Fitting an antibody to a helix and its neighbouring strand

An isoleucine on a helix offers a greasy foothold among charged neighbours. It belongs to our target, a eukaryotic ribosomal protein/NADH dehydrogenase domain-containing protein. Nothing here is measured: all structures and binding outcomes are computed.

The target: MAWTGTLSRSVKEIRFLFCQSSPASFAAREFVKKNYAEIKSRNPSVPFLVRECSGVQPQLWARYEMGVERCVNLDGLTEAQIDRKLQELAKIGESAKAK

The starting antibody Fv: VH: QVQLVQSGAEVKKPGSSVKVSCKASGGNFRNWGIGWVRQAPGQGLEWVGSVLVDFGTANYARKFQGRVTITADKSSNIAYMELTSLRFEDTAVYYCARSWGDDGSSPQSTLSSPMDVWGQGTTVTVSS VL: QSALTQPPSASGSPGQSVTISCTGTYNDDDYEDFVSWYQQHAGKVPKLMIFEVNRRPSGVPDRFSGSKSGNTASLTVSGLQAEDEADYYCSSETDSVGVYVFGGGTKLTVL

Backbone model:
């Protein structure tokens, strides 16, 4: 996935928050399990934080320059849709840079 | 239901400036991009520029660089386009449009930012 | 991407299919160029018909479809109806959110 090489240019930090066992967080858990190593290896300077908390709705957070943050609710999304949401967060960060 | 309502028609002299407003209601304005598109009489659509509201970052078409300023006021939900050094060829209808509207309420994500909600347009006429 | 080229006009009879081309689009490995199509009836504001090359917003009939091959995107209107008579514009969004280029427009006439 060529887009994953752009995270270091676009975001300061990525955070996943999900429940370690609930069905609502299954896609988020599987996405992180399958993709963390590749994304991190392509973007070693970007913190990629995974937080597990019982009963929490699955969430994806991006932090950008000047303290701006975006949150995406992952409930009901597939792994492919989570991938697309991460791409959208990266695209927003690229577009938000001063020209 | 998201709406964009623009300020009224303007008649301007060459060399002057115009500032068009675009007031948003419904949805979460902070998460949006607001784009400005103009249409001269009998002509096609032309992108002028856009602002990412929460970031405050604006981008402009090269043709307008140096003459246009696009801003947004998050507290009032109003975006603005100011065009300076007006010329006869700036006579057009100026539209604002939401260029990014994913506020987390849609079941499907999108990688693009189509202009899905349009204001009614503001006619700017530049004449002597 | 500085310009998108559309034919200035297209026509078809009711019930037929018409395809409108938009040349100048491209693939970017980091972010794909996304093509949207807008319909504008005379005196009306533009309406989004297609986004992301081939996706339809809710409420747009499935007889409107989009495709892309190489640097050319296409809008196909099948089962042509009188109400489809309008101007059609393609647009492209590159790797920046909210940065657009529009085609020159195609006047579609229903014969």
């Amino acid at each position: 996935m060529a887009w994953t090489g752009t995270l270091s240019r676009s975001v300061k930090e990525i955070r996943f928050l999900f429940c370690q066992s609930s069905p609502a967080s299954f896609a988020a858990r599987e996405f992180v399990k399958k993709n963390y190593a590749e994304i991190k290896s392509r973007n070693p300077s970007v913190p990629f934080l995974v937080r597990e908390c019982s009963g929490v709705q699955p969430q994806l957070w991006a932090r950008y320059e000047m303290g701006v943050e975006r949150c995406v609710n992952l409930d009901g999304l597939t792994e492919a849709q989570i991938d697309r949401k991460l791409q959208e967060l990266a695209k927003i960060g690229e577009s938000a840079k001063a020209k | 239901q998201v709406q964009l309502v623009q300020s009224g028609a303007e008649v301007k002299k060459p060399g002057s400036s115009v500032k068009v407003s675009c007031k948003a209601s419904g949805g979460n304005f902070r998460n949006w991009g607001i784009g400005w598109v103009r249409q001269a009489p009998g002509q096609g659509l032309e992108w002028v520029g856009s602002v990412l509201v929460d970031f405050g970052t604006a981008n402009y078409a090269r043709k307008f660089q140096g003459r246009v300023t696009i801003t947004a006021d998050k507290s009032s939900n109003i975006a603005y386009m100011e065009l300076t050094s007006l010329r006869f060829e700036d006579t057009a209808v100026y539209y604002c449009a939401r260029s990014w509207g994913d506020d987390g309420s849609s079941p499907q994500s999108t990688l693009s930012s189509p202009m899905d909600v349009w204001g009614q347009g503001t006619t700017v006429t530049v004449s002597s | 991407q500085s310009a998108l080229t559309q034919p200035p006009s297209a026509s078809g009879s009711p019930g037929q299919s018409v395809t409108i081309s938009c040349t100048g689009t491209y693939n970017d490995d980091d972010y794909e160029d996304f093509v949207s199509w807008y319909q504008q009836h005379a005196g009306k504001v533009p309406k989004l018909m297609i986004f992301e090359v081939n996706r339809r917003p809710s409420g747009v009939p499935d007889r409107f479809s989009g495709s892309k091959s190489g640097n050319t995107a296409s809008l196909t209107v099948s089962g042509l109806q009188a109400e489809d008579e309008a101007d059609y514009y393609c647009s492209s969004e590159t790797d920046s959110v909210g940065v657009y280029v529009f085609g020159g427009g195609t006047k579609l006439t229903v014969l």

Numbering is sequential along each chain. H: and L: mark the binder's heavy and light chains, and target residues have no prefix. Initially, H:Phe55, H:Trp100 and L:Val97 meet that isoleucine, Ile92, while H:Asn31 hydrogen-bonds to Arg70 on a strand. Each mutant is compared with the template, the best design so far.

Do H:T110D and H:L111M improve complementarity with the target? Yes, predicted binding improves, and both enter the template. H:Thr110 has a backbone hydrogen bond to Glu88, whereas aspartate only grazes Cys71 to Asn73. H:Leu111 lies against helical Arg84, Gln87 and Glu88, whereas methionine rests on Arg70. L:Tyr31 also gains Trp3 and Thr6, so the benefit may come from a wider resettling.

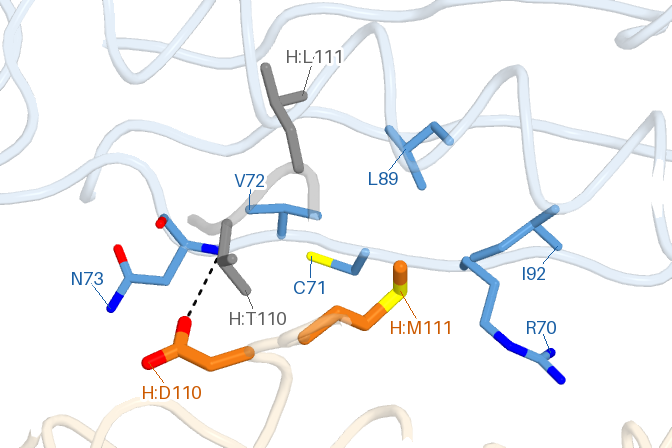
H:T110D and H:L111M near Arg70 and Val72, with the old binder laid onto the new pose, old side chains gray, new ones orange and target residues blue. These views use one predicted model apiece and draw its polar contacts as dashes; the text counts only contacts that most of the models share.

Could you tell me whether H:N59W with H:D110W improves affinity? No, predicted affinity drops sharply. The original residues only brush the target, at Ser95 and around Val72 respectively, and the mutant has no reliable pose. Two bulky rings may be hard to accommodate.

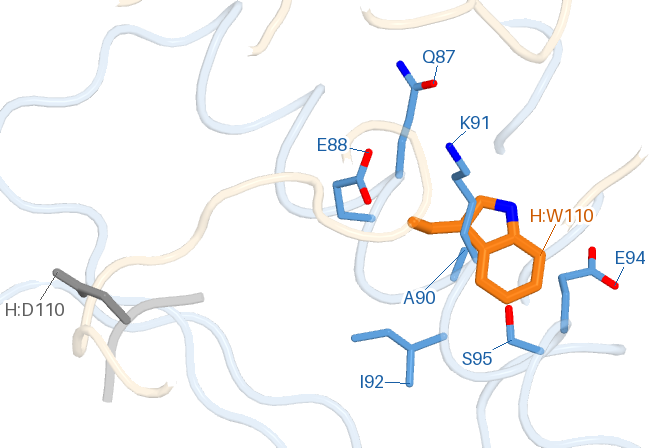
H:D110W laid onto the template's pose, near Glu88, Lys91 and Ile92.

Would you check whether H:L52G with H:D110S makes a stronger partner? No, the modelled partner is far weaker, with no trustworthy placement. Glycine removes the side chain that H:Leu52 rests on Ser95 and may loosen the loop, though the charge lost at H:110 could also matter.

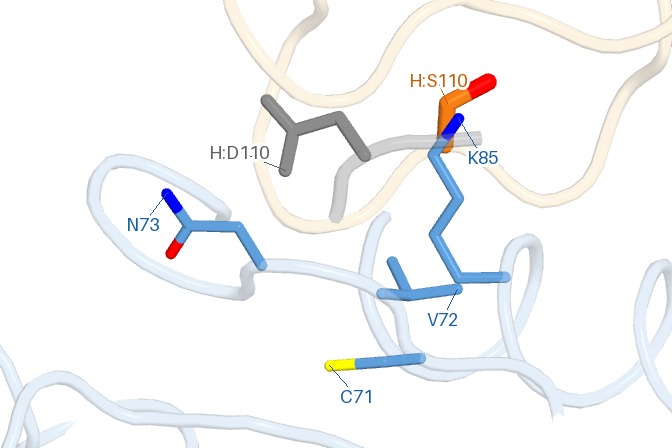
H:D110S laid onto the template's pose, near Cys71, Val72 and Lys85.

Suppose your budget covers only improved binders: does H:R30Q with H:F55W qualify? It doesn't; computed binding falls steeply, and the pose is uncertain. H:Arg30 merely skims Arg70, but H:Phe55 nestles among Tyr64, Val68, Ile92 and Ala96. That hydrophobic patch may lack room for tryptophan.

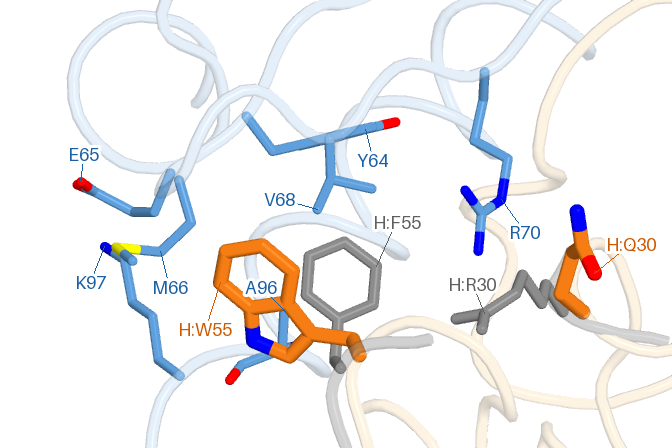
H:R30Q and H:F55W laid onto the template's pose, near Tyr64, Val68 and Arg70.

True or false: combining H:S109W, L:R55S and L:E93G would outperform the template. False, it is predicted to underperform badly, without a dependable pose. H:Ser109 hardly reaches the target, while L:Arg55 leans on Gln81 and L:Glu93 forms a salt bridge with Lys91. Glycine cannot keep that bridge, which is one plausible cost.

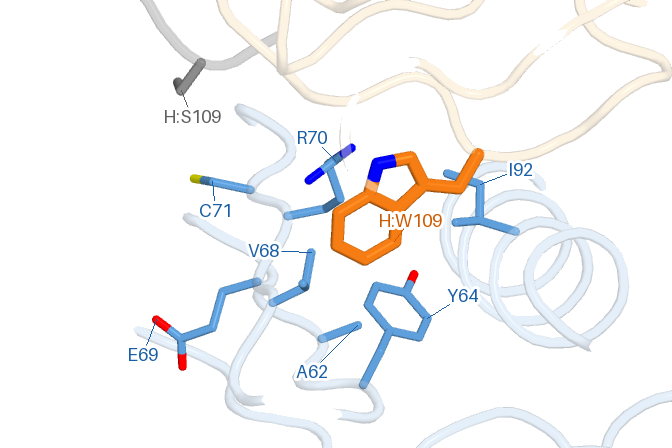
H:S109W laid onto the template's pose, near Tyr64, Arg70 and Ile92.

Do L:D30S and L:Y31D improve the fit? No, predicted binding worsens greatly, and no clear pose emerges. L:Asp30 pairs with the positive Arg9, while L:Tyr31 spans Trp3 and the helix, hydrogen-bonding to Thr6 and Glu94. The mutations probably sacrifice both the salt bridge and the ring's broad packing.

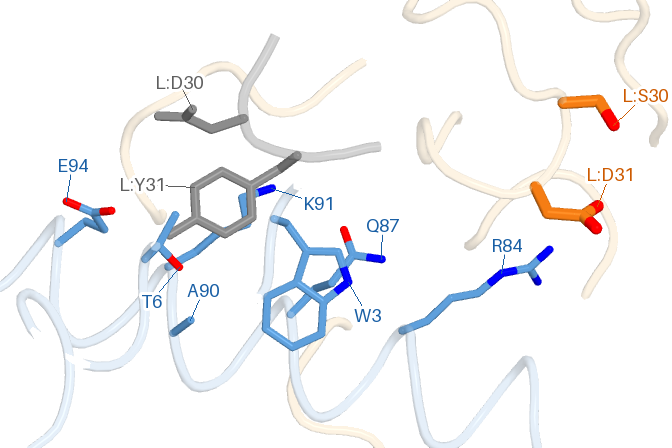
L:D30S and L:Y31D laid onto the template's pose, near Trp3, Thr6 and Glu94.

Can you say whether L:V97H improves affinity? Yes, predicted affinity rises greatly, and the mutation joins the template. Valine touches Lys91 and Ile92, with a backbone hydrogen bond to Ser95; histidine instead lies against Glu94, with a backbone hydrogen bond to Lys99. H:Asn59 gains contacts with Ser95 and Lys99, and L:Glu32 with Arg84, although light-chain hydrogen bonds to Gln87 and Lys91 disappear. A polar ring may suit this charged end of the helix.

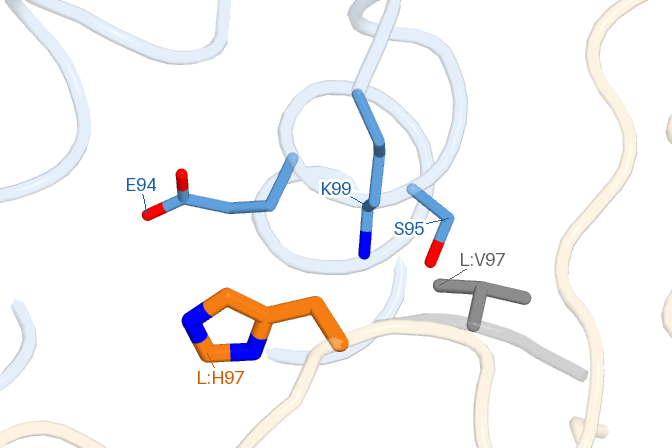
L:V97H near Glu94, Ser95 and Lys99, with the old binder laid onto the new pose.

If you have a moment, do H:M111V, L:D30G and L:R55K give a stronger partner? No, a much weaker one is predicted, its placement unresolved. Valine may fall short of Arg70 and Val72, which H:Met111 touches, and glycine cannot pair with Arg9 as L:Asp30 does. Lysine keeps the charge of L:Arg55 beside Gln81, but its effect cannot be separated.

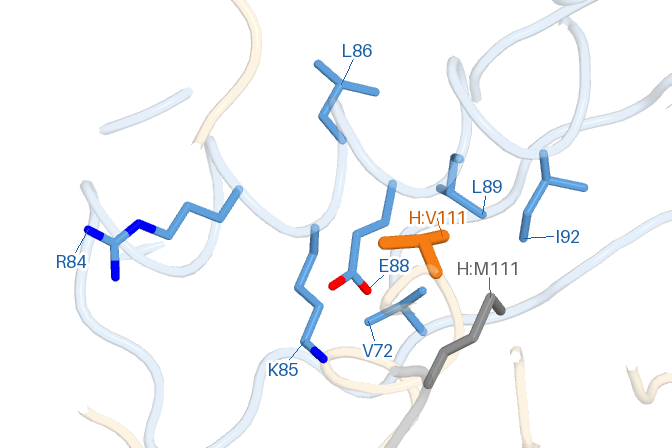
H:M111V laid onto the template's pose, near Val72, Lys85 and Leu89.

Does the trio H:R30D, H:T57F and L:Y31Q earn a place in a budget for better binders? It doesn't; expected binding plunges, with no convincing pose. H:Arg30 has a backbone hydrogen bond to Arg70, and H:Thr57 bonds to the backbone of Ala96. Phenylalanine lacks threonine's hydroxyl, and glutamine probably cannot match the packing of L:Tyr31 against Trp3, Ala90 and Lys91.

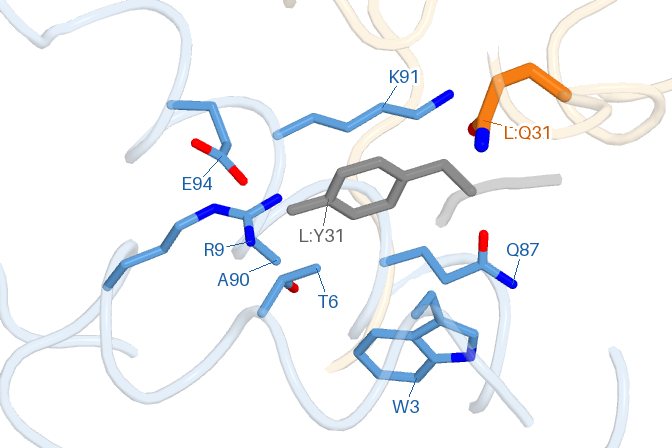
L:Y31Q laid onto the template's pose, near Trp3, Lys91 and Glu94.

True or false: L:D30Y with L:E93D would beat the template. False, it falls far behind in predicted binding. The shorter L:Asp93 still pairs with Lys91. L:Tyr30 keeps touching Thr6 but loses the Arg9 salt bridge and the backbone bond with Trp3, while L:Tyr31 loses Trp3 and Ala90. This suggests that the damage centres on that light-chain loop.

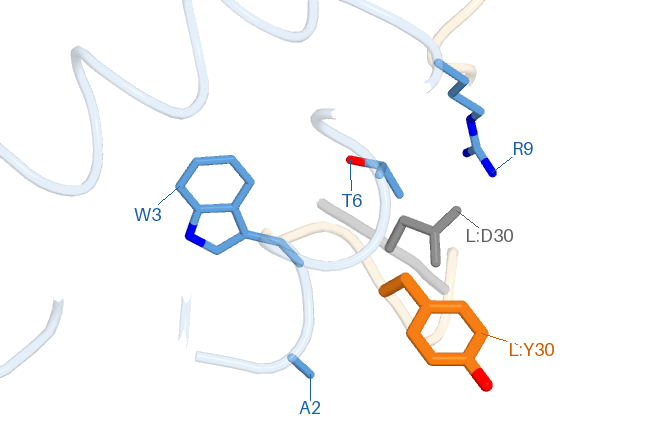
L:D30Y near Trp3, Thr6 and Arg9.

Do H:F55L and H:S109T make the interface more complementary? No, modelled binding is much worse, and the pose is doubtful. Leucine stays hydrophobic but may fill the patch by Tyr64 and Ile92 less well than a flat ring. Threonine adds a branch where serine scarcely meets the target, and could share the blame.

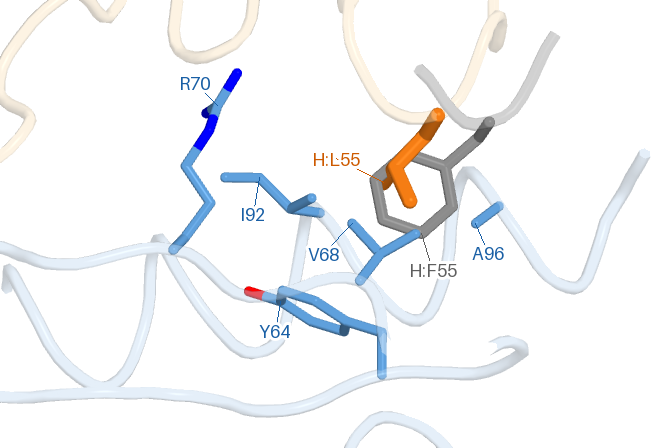
H:F55L near Tyr64, Val68, Ile92 and Ala96.

Would you tell me whether H:N31Y with H:F55P raises affinity? No, computed affinity drops heavily, leaving no credible pose. Tyrosine replaces an amide that hydrogen-bonds to Arg70, while proline removes the ring from the hydrophobic patch and constrains the backbone. Either could be responsible.

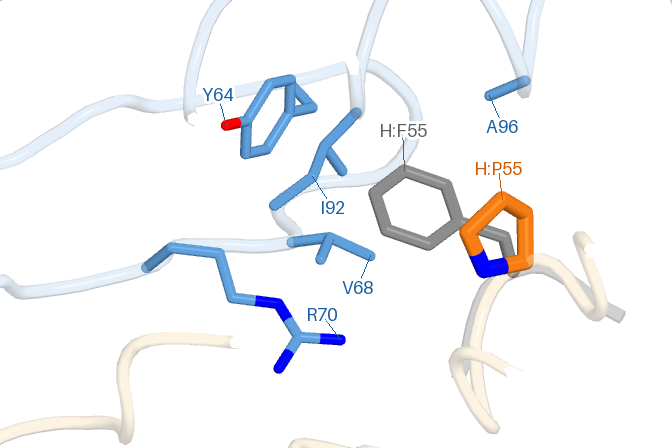
H:F55P near Tyr64, Val68 and Ile92.

Could you check whether reverting through H:M111L and L:H97V gives a stronger partner? No, the predicted partner is far weaker. Leucine keeps Arg70 and trades Val72 for Ile92. Valine returns from Glu94 and Lys99 to Lys91 and Ile92, and H:Asn59 loses its Ser95 bond and Lys99 packing. Undoing histidine's gains likely explains much of the decline.

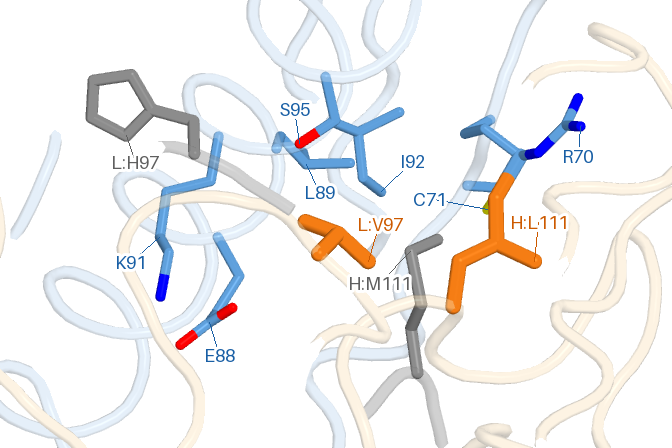
H:M111L and L:H97V near Arg70, Lys91, Ile92 and Ser95.

With funds only for improvements, does H:N59D qualify? It doesn't; predicted binding goes far down, and no firm pose remains. Asparagine hydrogen-bonds to Lys99 and the backbone of Ser95. Aspartate is similar in size and might attract the lysine, but its side chain cannot donate a hydrogen bond, which the Ser95 contact probably requires.

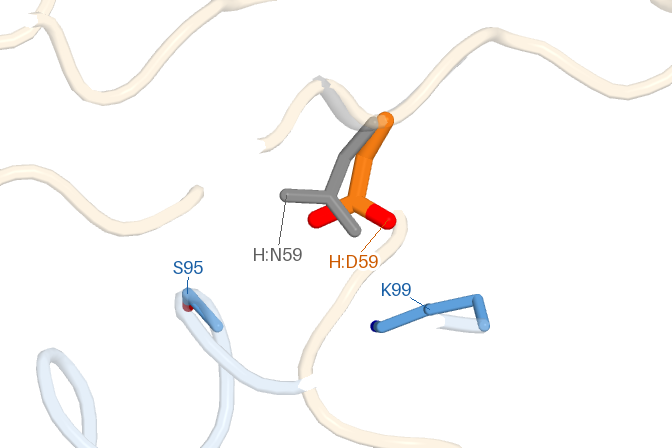
H:N59D laid onto the template's pose, near Ser95 and Lys99.

True or false: combining H:M111I, H:S113D and H:P114A would outperform the template. True, it is predicted to bind better, and all three are kept. Isoleucine leaves Arg70, retains Val72 and adds a backbone hydrogen bond to Lys85. Where serine only grazes Glu88, H:Asp113 makes a backbone hydrogen bond despite their like charges. Neither residue at H:114 makes lasting contact, though removing proline may let the loop adjust. Elsewhere, H:Trp100 gains Lys91, and the light chain gains backbone bonds to Thr4 while losing bonds to Trp3 and Thr6. No single mutation can claim the credit.

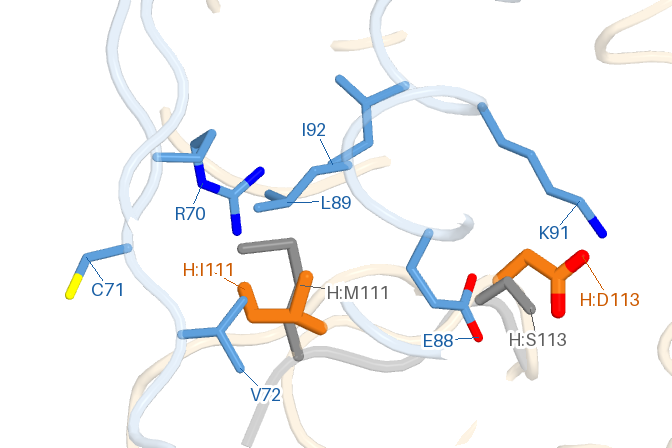
H:M111I and H:S113D near Val72, Glu88 and Ile92.

This mutant is the best overall, with predicted binding far better than at the start. It carries H:T110D, H:L111I, H:S113D, H:P114A and L:V97H.

Its sequence: VH: QVQLVQSGAEVKKPGSSVKVSCKASGGNFRNWGIGWVRQAPGQGLEWVGSVLVDFGTANYARKFQGRVTITADKSSNIAYMELTSLRFEDTAVYYCARSWGDDGSSPQSDISDAMDVWGQGTTVTVSS VL: QSALTQPPSASGSPGQSVTISCTGTYNDDDYEDFVSWYQQHAGKVPKLMIFEVNRRPSGVPDRFSGSKSGNTASLTVSGLQAEDEADYYCSSETDSHGVYVFGGGTKLTVL

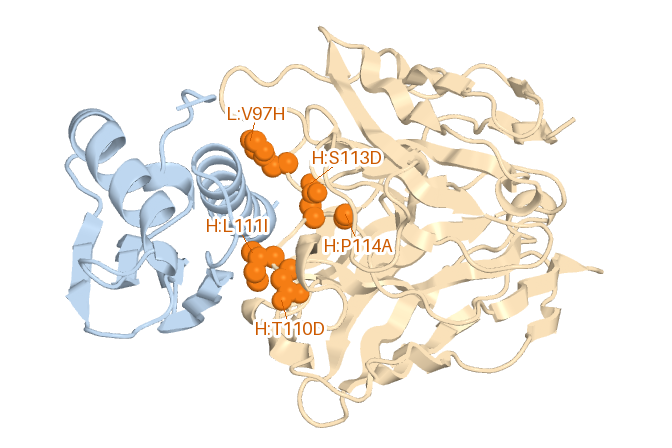
The final complex, with the target pale blue, the binder pale orange and side chains that differ from the start as orange spheres.

What, then, does this target want? The predictions favor aromatic rings at H:Phe55 and H:Trp100 around Ile92, and at L:Tyr31 between Trp3 and the helix. They favor methionine or isoleucine at H:111 against Val72, each in its accompanying loop sequence. Around these belong polar partners: H:Asn31 for Arg70, H:Thr57 for Ala96, and the acids L:Asp30, L:Glu32 and L:Glu52 for Arg9, Arg84 and Lys85. The clearest evidence, from single mutations, supports histidine over valine at L:97 and asparagine over aspartate at H:59. More tentatively, since these changes come in combinations, the predictions argue against replacing H:Phe55, L:Asp30 or L:Tyr31, and against putting tryptophan at H:109 or H:110.